How does a binder grip a surface made of leucines, prolines and small residues, with no charged side chain to pair with? That is the problem posed by this site on neocarzinostatin from Nocardia, where loops, strands and a little helix come together. The binder is a nanobody, whose three variable loops are called CDR1, CDR2 and CDR3. Nothing here is measured: structures and binding effects alike are computational predictions.

The target, which may be one domain of the protein: MFRRSIPFGAMLAGLTAVGLFGGAPAQAASVSVSQSGAVAAGQSISVSVSGLAPDLASVAVGQCKAQISGPADCNLGGSLLGTADDQGNWYPGSVTLVGSVGGVDCTAFAGACVIAVTSLTDPNNILASVPLSFG

The starting nanobody: QVQLQESGGGLVQAGGSLRLSCKASGIIPIFDVTTWYRQAPGKERELVALILSGGSTLTVDSVKGRFTISRDNVQNTVYLEMNNLKPEDTAVYYCNAFSASLDRDYWGQGTQVTVSS

The predicted pose of the binder on its target:
């Protein structure tokens, strides 16, 4: 079944019939940290997440290597867990950074490690990430 | 060379309480995640609760407010406190412990919980 283009003004009217095409969530999740450059092992950085599904349970954030293929690729013990609020925001607190994750030296180059957000019910789907630059 | 042993299961009436234990023995690595699963007859194994080495916990919605996971590092034991038990909580409960440094998980043999109405 072919659907016509939706005029940009019609989306403000709250019509829900168009939610099945490839732009499912209106907004991608994003993660902000208090500092992502010139960071150090042992440093704590605060984390804020937005654009999550409202009330999304079992959300996790932690330091991972840039290429995440399994649980050993993240600092699981230092990760934070929580639930998004009814606005899709989550303020889990601070992550204390480590110098290496999953055998990767996080100081080797910019972006070798990231802060990554995922849902524990779909952990291979990284919802947001921000690269770290140690230095 | 690491073994996990569950205990604390049994028969209990609805509304009752049990505390399950998952005790590690042998040469014990740091476990980054310890997880309780359960499996009812004819159903797939499902997640119940987990605890990270940093102390953060998660419990699934069906048991939230009734079950609590905790850890005693001196005893190398992770607990599942189960309160206000319901017949639908009847299952074999398994613990799993994952070590990131070894890239390996370990399973216990399971403990039966039966909740009668």
């Amino acid at each position: 079944m072919f659907r016509r283009s939706i005029p940009f003004g019609a989306m403000l009217a709250g019509l829900t019939a168009v939610g099945l095409f490839g732009g499912a969530p209106a907004q991608a999740a994003s993660v902000s940290v208090s500092q992502s450059g010139a960071v150090a092992a042992g440093q704590s950085i605060s984390v804020s997440v937005s654009g999550l599904a409202p009330d999304l349970a079992s959300v996790a954030v932690g330091q991972c290597k840039a290429q995440i293929s399994g649980p050993a690729d993240c600092n699981l013990g230092g990760s934070l867990l929580g639930t998004a609020d009814d606005q899709g925001n989550w303020y889990p607190g601070s992550v204390t950074l480590v110098g290496s994750v999953g055998g990767v030296d996080c100081t080797a180059f910019a972006g070798a490690c990231v802060i990554a957000v995922t849902s524990l019910t779909d952990p291979n789907n990284i919802l947001a990430s921000v690269p770290l630059s140690f230095g | 060379q690491v073994q996990l042993q569950e205990s604390g299961g049994g028969l209990v009436q609805a509304g009752g309480s049990l505390r399950l234990s998952c005790k590690a023995s042998g040469i014990i690595p740091i476990f980054d995640v310890t997880t309780w699963y359960r499996q009812a007859p004819g159903k797939e194994r499902e997640l119940v609760a987990l605890i990270l080495s940093g102390g953060s916990t998660l419990t699934v919605d069906s048991v939230k407010g009734r079950f609590t996971i905790s850890r005693d590092n001196v005893q190398n034991t992770v607990y599942l406190e189960m309160n206000n038990l319901k017949p639908e909580d009847t299952a074999v409960y398994y613990c799993n412990a994952f070590s990131a440094s070894l890239d390996r998980d370990y399973w216990g043999q399971g403990t039966q919980v039966t909740v009668s109405s």

Residues are numbered sequentially along each chain, not by an antibody convention. Each trial mutates the template, meaning the best nanobody so far.

Trial 1 changes Val33 to Tyr in CDR1, along with Leu52 to Arg, Gly54 to Ser and Leu58 to Glu in CDR2. With these mutations, predicted binding weakens. In the template, Val33 rests against the target's Leu76, Leu52 against its Ser79 and Leu81, and Leu58 against its Ser58 and Leu120. The binder's Gly54 makes a backbone-to-backbone hydrogen bond with target Gly77. The variant cannot be placed reliably, so its contacts are unknown. Putting charges where leucine meets leucine is a plausible cost, but the four effects cannot be separated.

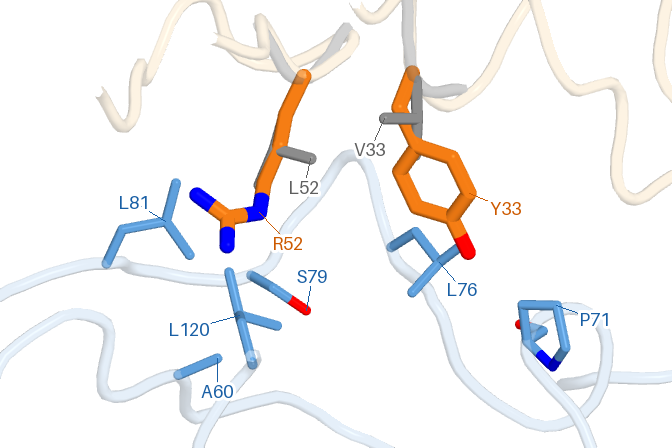
Val33 to Tyr and Leu52 to Arg, laid onto the template's pose near target Leu76, Ser79 and Leu81, with old side chains gray, new ones orange and target residues blue. The close-ups each come from a single predicted structure, whose polar contacts are dashed; a bond that most other predictions lack is treated as absent in the text.

Trial 2 stays within CDR2, changing Leu50 to Ser, Leu52 to Gly, Ser56 to Gly and Leu58 to Gln. In sum, the prediction is a setback. All four template residues lie near the target's Leu81 or Leu120: Leu50 only grazes the pair, Leu52 and Ser56 lean on the first, and Leu58 on the second. No dependable pose emerges for the variant. Removing three leucines probably leaves too little nonpolar surface to shield that patch from water.

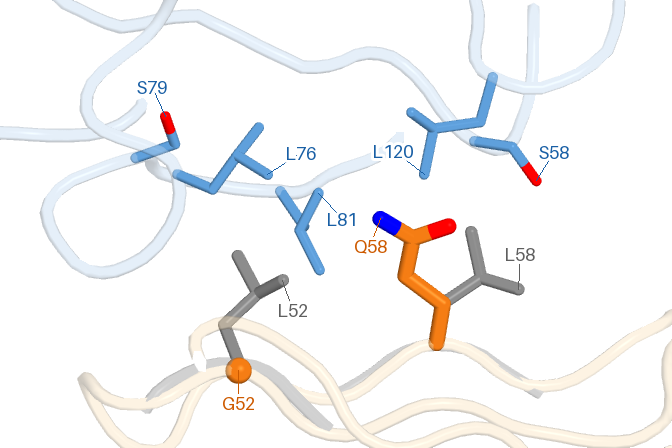
Leu58 to Gln and Leu52 to Gly, laid onto the template's pose beside target Ser58, Ser79, Leu81 and Leu120.

Trial 3 combines Leu52 to Arg, Gly54 to Asp and Leu58 to Asp with Ala100 to Glu in CDR3. This variant is predicted to bind less tightly than the template. The binder's Ala100 only brushes target Ala72, while the other three positions supply the CDR2 packing and backbone bond already described. Where the new side chains would sit is uncertain. All are charged, and burying a charge means stripping away its water, a cost that this uncharged site seems poorly equipped to repay.

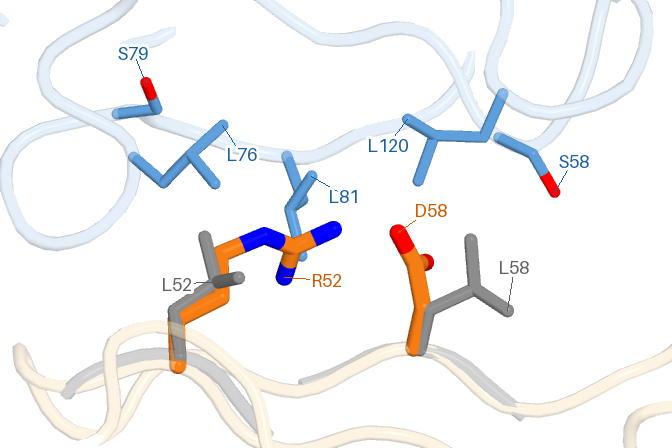
Leu52 to Arg and Leu58 to Asp, superimposed on the template's pose with target Ser58, Ser79, Leu81 and Leu120.

Trial 4 makes Leu52 to Arg alone. The variant is expected to associate with the target less readily than the template does. A compact nonpolar side chain lying against target Ser79 and Leu81 becomes a long, charged one, and the complex no longer has a trustworthy pose. This mutation is thus enough to do harm by itself. It may have contributed in trials 1 and 3, though that does not clear its companions there.

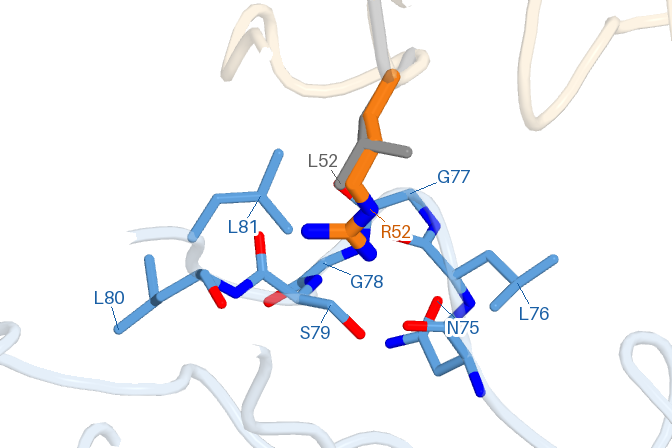
Leu52 to Arg, laid onto the template's pose along the target stretch from Asn75 to Leu81.

Trial 5 changes Leu50 to Ala, Leu52 to Ser and Leu58 to Ile, plus Phe98 to Asp in CDR3. Its predicted affinity, set against the template's, comes out behind. The ring of the binder's Phe98 lies on target Pro71 and Leu76, a nonpolar contact that aspartate is ill suited to replace, and positions 50 and 52 lose bulk at the same time. With no reliable placement for the variant, lost packing is only a likely explanation. The starting nanobody remains the template.

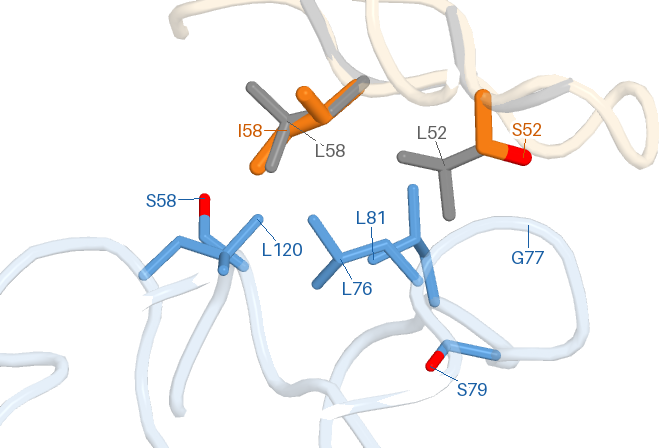
Leu58 to Ile and Leu52 to Ser, overlaid on the template's pose near target Ser58, Ser79, Leu81 and Leu120.

Trial 6 changes Leu50 to Met, Leu52 to Val, Gly54 to Asn and Phe98 to Tyr. With this set, predicted binding improves greatly, and the variant becomes the template. Flexible, unbranched Met50 settles against the target's Leu81 and Leu120, which leucine only grazed. Val52 keeps contact with target Leu81 and trades Ser79 for Gly77. The binder's Asn54 rests on target Gly77 and hydrogen-bonds to the backbone there and at Ser79. Tyr98 retains the ring's contact with target Pro71 and Leu76 and adds a hydrogen bond to the backbone of Ala72.

The nanobody also shifts. Its Ser56 stops packing against target Leu81, instead bonding to that residue's backbone and touching Leu80, while its Leu58 now meets target Ser58, Leu81 and Gly82. The set appears to refine the fit while preserving nonpolar character, but this trial cannot credit any single mutation.

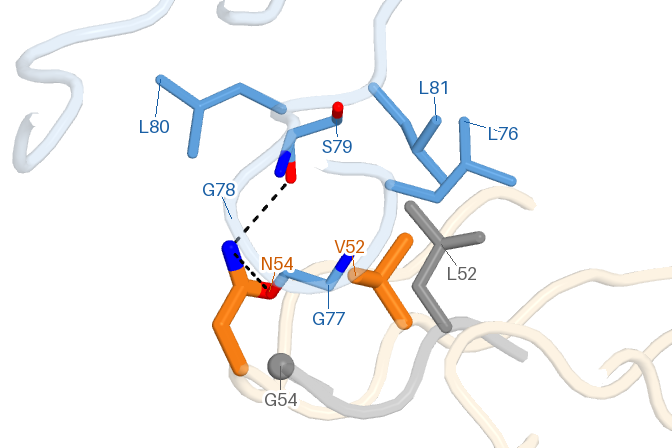
Leu52 to Val and Gly54 to Asn beside the target stretch from Leu76 to Leu81.

Trial 7 changes Asp32 to Asn in CDR1 of the new template. The computed verdict is a large setback. The binder's Asp32 makes only glancing contact with target Leu76 and Gly77, and asparagine is almost the same shape without the charge, yet the variant has no convincing pose. The contacts do not explain this result.

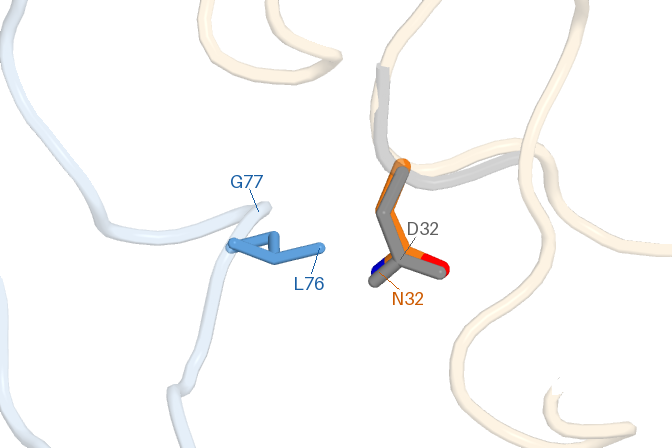
Asp32 to Asn next to target Leu76 and Gly77.

Trial 8 joins Asp32 to Asn with three CDR2 mutations: Asn54 to Ser, Ser56 to Asn and Thr57 to Val. The modelled complex holds together far less tightly than the template's. Before mutation, the binder's Asn54 and Ser56 both bond to target backbone, and its Thr57 skims target Leu81. Changing the reach of polar side chains could break such bonds, but the variant's geometry is unresolved. Because Asp32 to Asn is very damaging alone, little can be concluded about the other three.

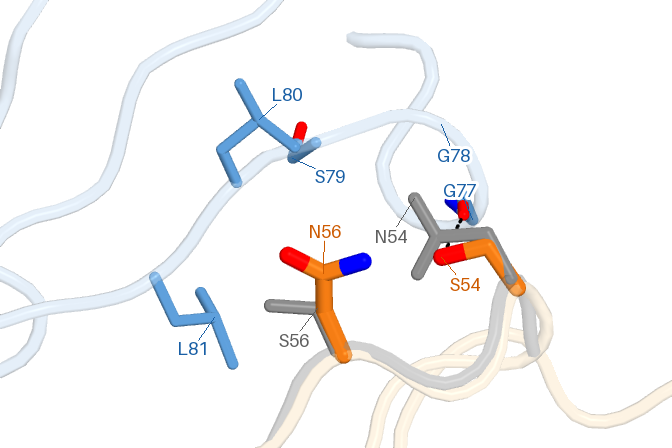
Asn54 to Ser and Ser56 to Asn along the target stretch from Gly77 to Leu81.

Trial 9 changes Val52 to Arg. This variant is predicted to associate far less readily than the template. Valine fits against the target's Gly77 and Leu81, whereas the arginine variant cannot be positioned with confidence. Arginine has now fared badly here in two backgrounds, which suggests a spot too confined or too nonpolar for it.

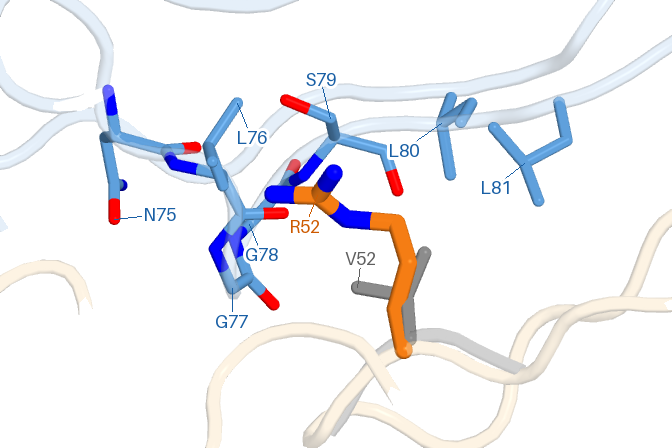
Val52 to Arg, laid onto the template's pose among target residues Asn75 to Leu81.

Trial 10 changes Tyr98 to Trp. Against the template, its computed affinity falls far behind. Tryptophan still reaches target Leu76 and now rests on Ala72, but it loses tyrosine's packing on target Pro71 and the hydrogen bond to the Ala72 backbone. Aromatic faces often pair well with proline rings, and the larger double ring apparently cannot keep that arrangement here.

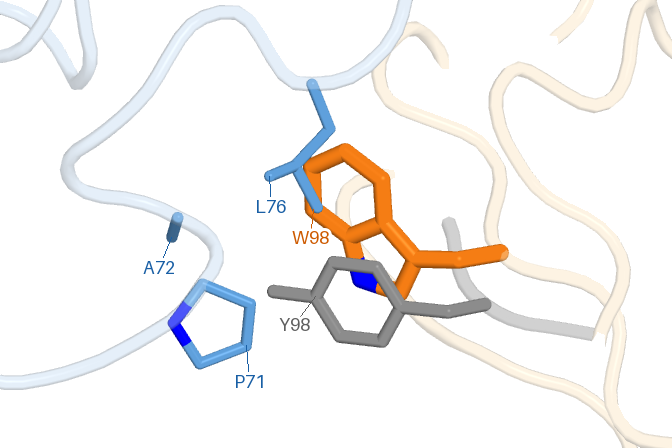
Tyr98 to Trp with target Pro71, Ala72 and Leu76.

Trial 11 changes Ser56 to Trp, Thr57 to Trp, Leu58 to Asn and Tyr98 to Ile. With these four, modelled binding weakens sharply. In the template, binder residues 56 to 58 lie along the target strand from Leu80 to Gly82, and Tyr98 covers target Pro71 and Leu76. The variant yields no credible pose. Crowding by two tryptophans, a polar replacement for leucine and loss of the tyrosine ring are all possible causes.

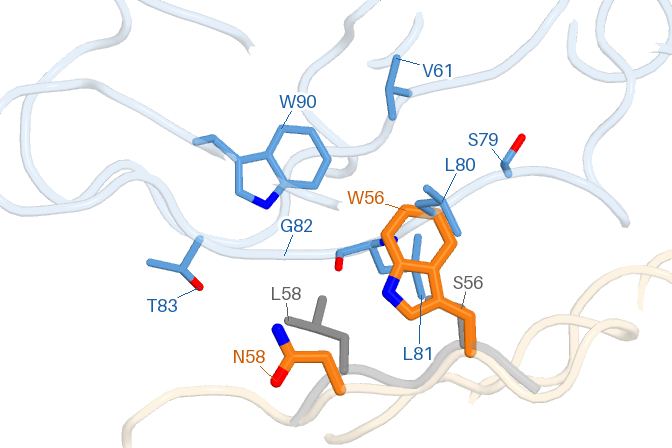
Leu58 to Asn and Ser56 to Trp, superimposed on the template's pose near target Leu80, Leu81, Gly82 and Thr83.

Trial 12 changes Val52 to Lys. The prediction amounts to a major setback. Valine's contact with target Gly77 and Leu81 again gives way to a complex of uncertain geometry. Lysine is slimmer than arginine but also long and positive, so the trouble probably lies in those shared features.

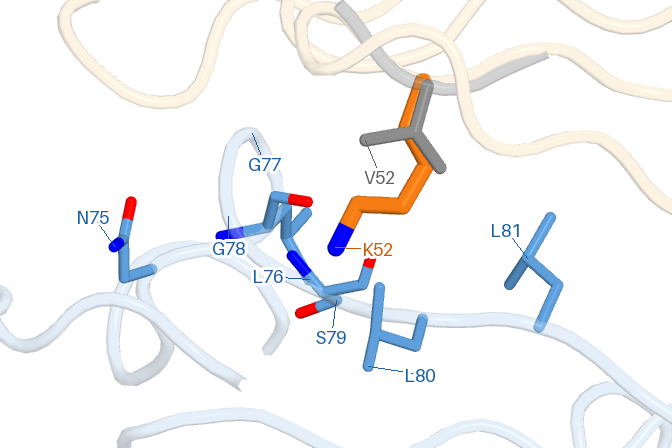
Val52 to Lys, overlaid on the template's pose beside target residues Asn75 to Leu81.

Trial 13 changes Asp103 to His in CDR3. The resulting complex is predicted to be less tightly bound than the template's. Aspartate lightly touches target Pro71 and Ala72, and histidine keeps only a faint contact with the latter. So small a difference does not clearly account for the loss. The template is still the design from trial 6.

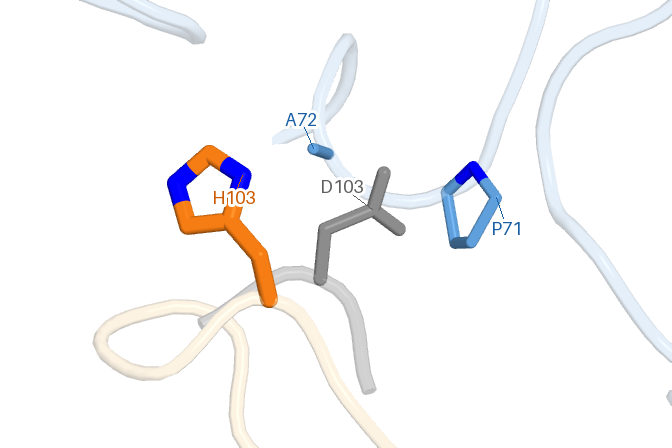
Asp103 to His near target Pro71 and Ala72.

Trial 14 changes Asn54 to Gly, restoring the starting residue. The variant is expected to associate far more readily than the template, and it takes over that role. Asparagine's packing on target Gly77 and its bond to Ser79 disappear, leaving a backbone-to-backbone hydrogen bond with Gly77. Having no side chain, glycine may let the two loops approach closely or turn with less strain. A richer set of contacts is therefore no guarantee of a better design, and the gain in trial 6 probably came despite Asn54.

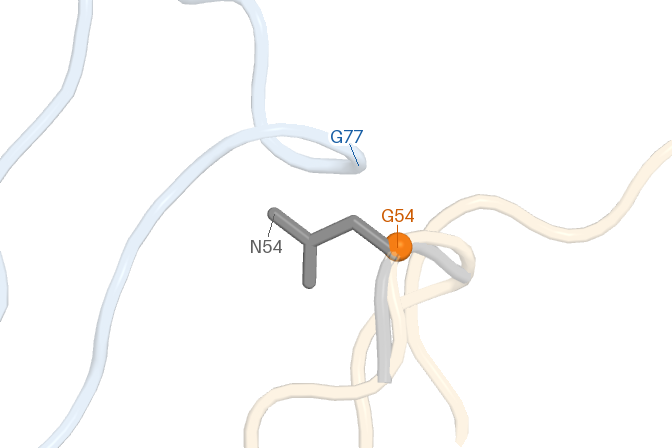
Asn54 to Gly beside target Gly77, with the earlier binder laid onto the new pose.

Trial 15 changes Met50 to Leu, also restoring a starting residue. Its predicted affinity comes out behind the template's, so methionine stays. Where methionine presses against target Leu81 and Leu120, leucine scarcely reaches them. The pose shifts too: the binder's Ser56 regains packing on target Leu81, but its Val52 loses that partner and its Leu58 loses target Gly82. Methionine's longer reach seems both to fill the space and to support the seating of its CDR2 neighbours.

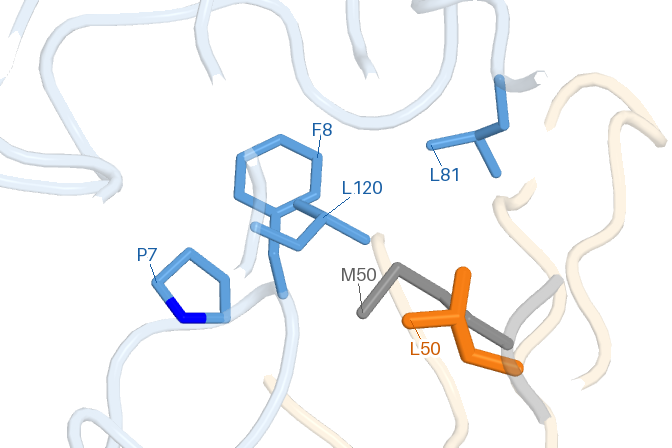
Met50 to Leu with target Pro7, Phe8, Leu81 and Leu120.

The best design overall comes from trial 14 and is predicted to bind far better than the starting nanobody. It carries Leu50 to Met, Leu52 to Val and Phe98 to Tyr.

Its sequence: QVQLQESGGGLVQAGGSLRLSCKASGIIPIFDVTTWYRQAPGKERELVAMIVSGGSTLTVDSVKGRFTISRDNVQNTVYLEMNNLKPEDTAVYYCNAYSASLDRDYWGQGTQVTVSS

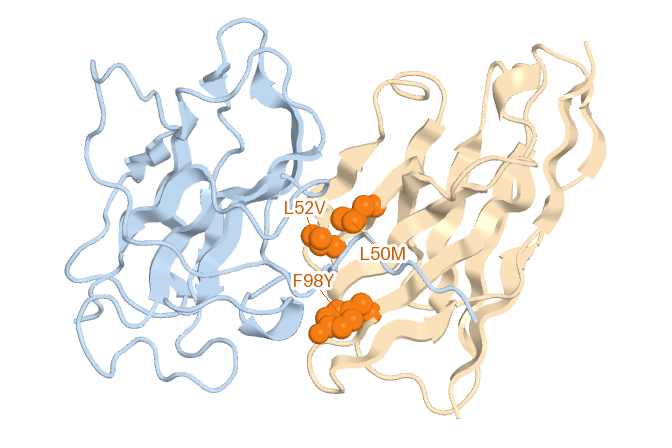
The whole final complex, with the target pale blue, the binder pale orange and the side chains of binder Met50, Val52 and Tyr98 as orange spheres.

The predictions favor a binder that covers this target's leucines with closely fitted nonpolar side chains and hydrogen-bonds to the backbone beside them. CDR2 carries much of the interface. There the favored residues are a flexible Met50 reaching target Leu81 and Leu120, a compact Val52 against target Gly77 and Leu81, and Gly54 meeting the target backbone directly. The binder's small, polar Ser56 and nonpolar Leu58 complete the contact along the target strand, though neither is tested alone.

In CDR3, the predictions favor a single aromatic ring at position 98, over target Pro71 and Leu76. Tyrosine's advantage over phenylalanine is never isolated, nor is valine's over leucine at 52, and the tyrosine's hydrogen bond to target Ala72 is absent from the final model. Around this core, the binder's Val33 meets target Leu76, its Thr35 and framework Tyr37 meet target Pro7, its Asp103 rests on target Ala72, and its framework Lys64 bonds to target Thr83.

The clearest things to avoid in the binder are a long, positive side chain at 52, asparagine in place of Gly54 and tryptophan at 98. Combinations that strip or charge the CDR2 leucines also fare poorly. Charge is not unwelcome everywhere, however: the predictions favor keeping Asp32 and Asp103, even though their contacts give little hint of why.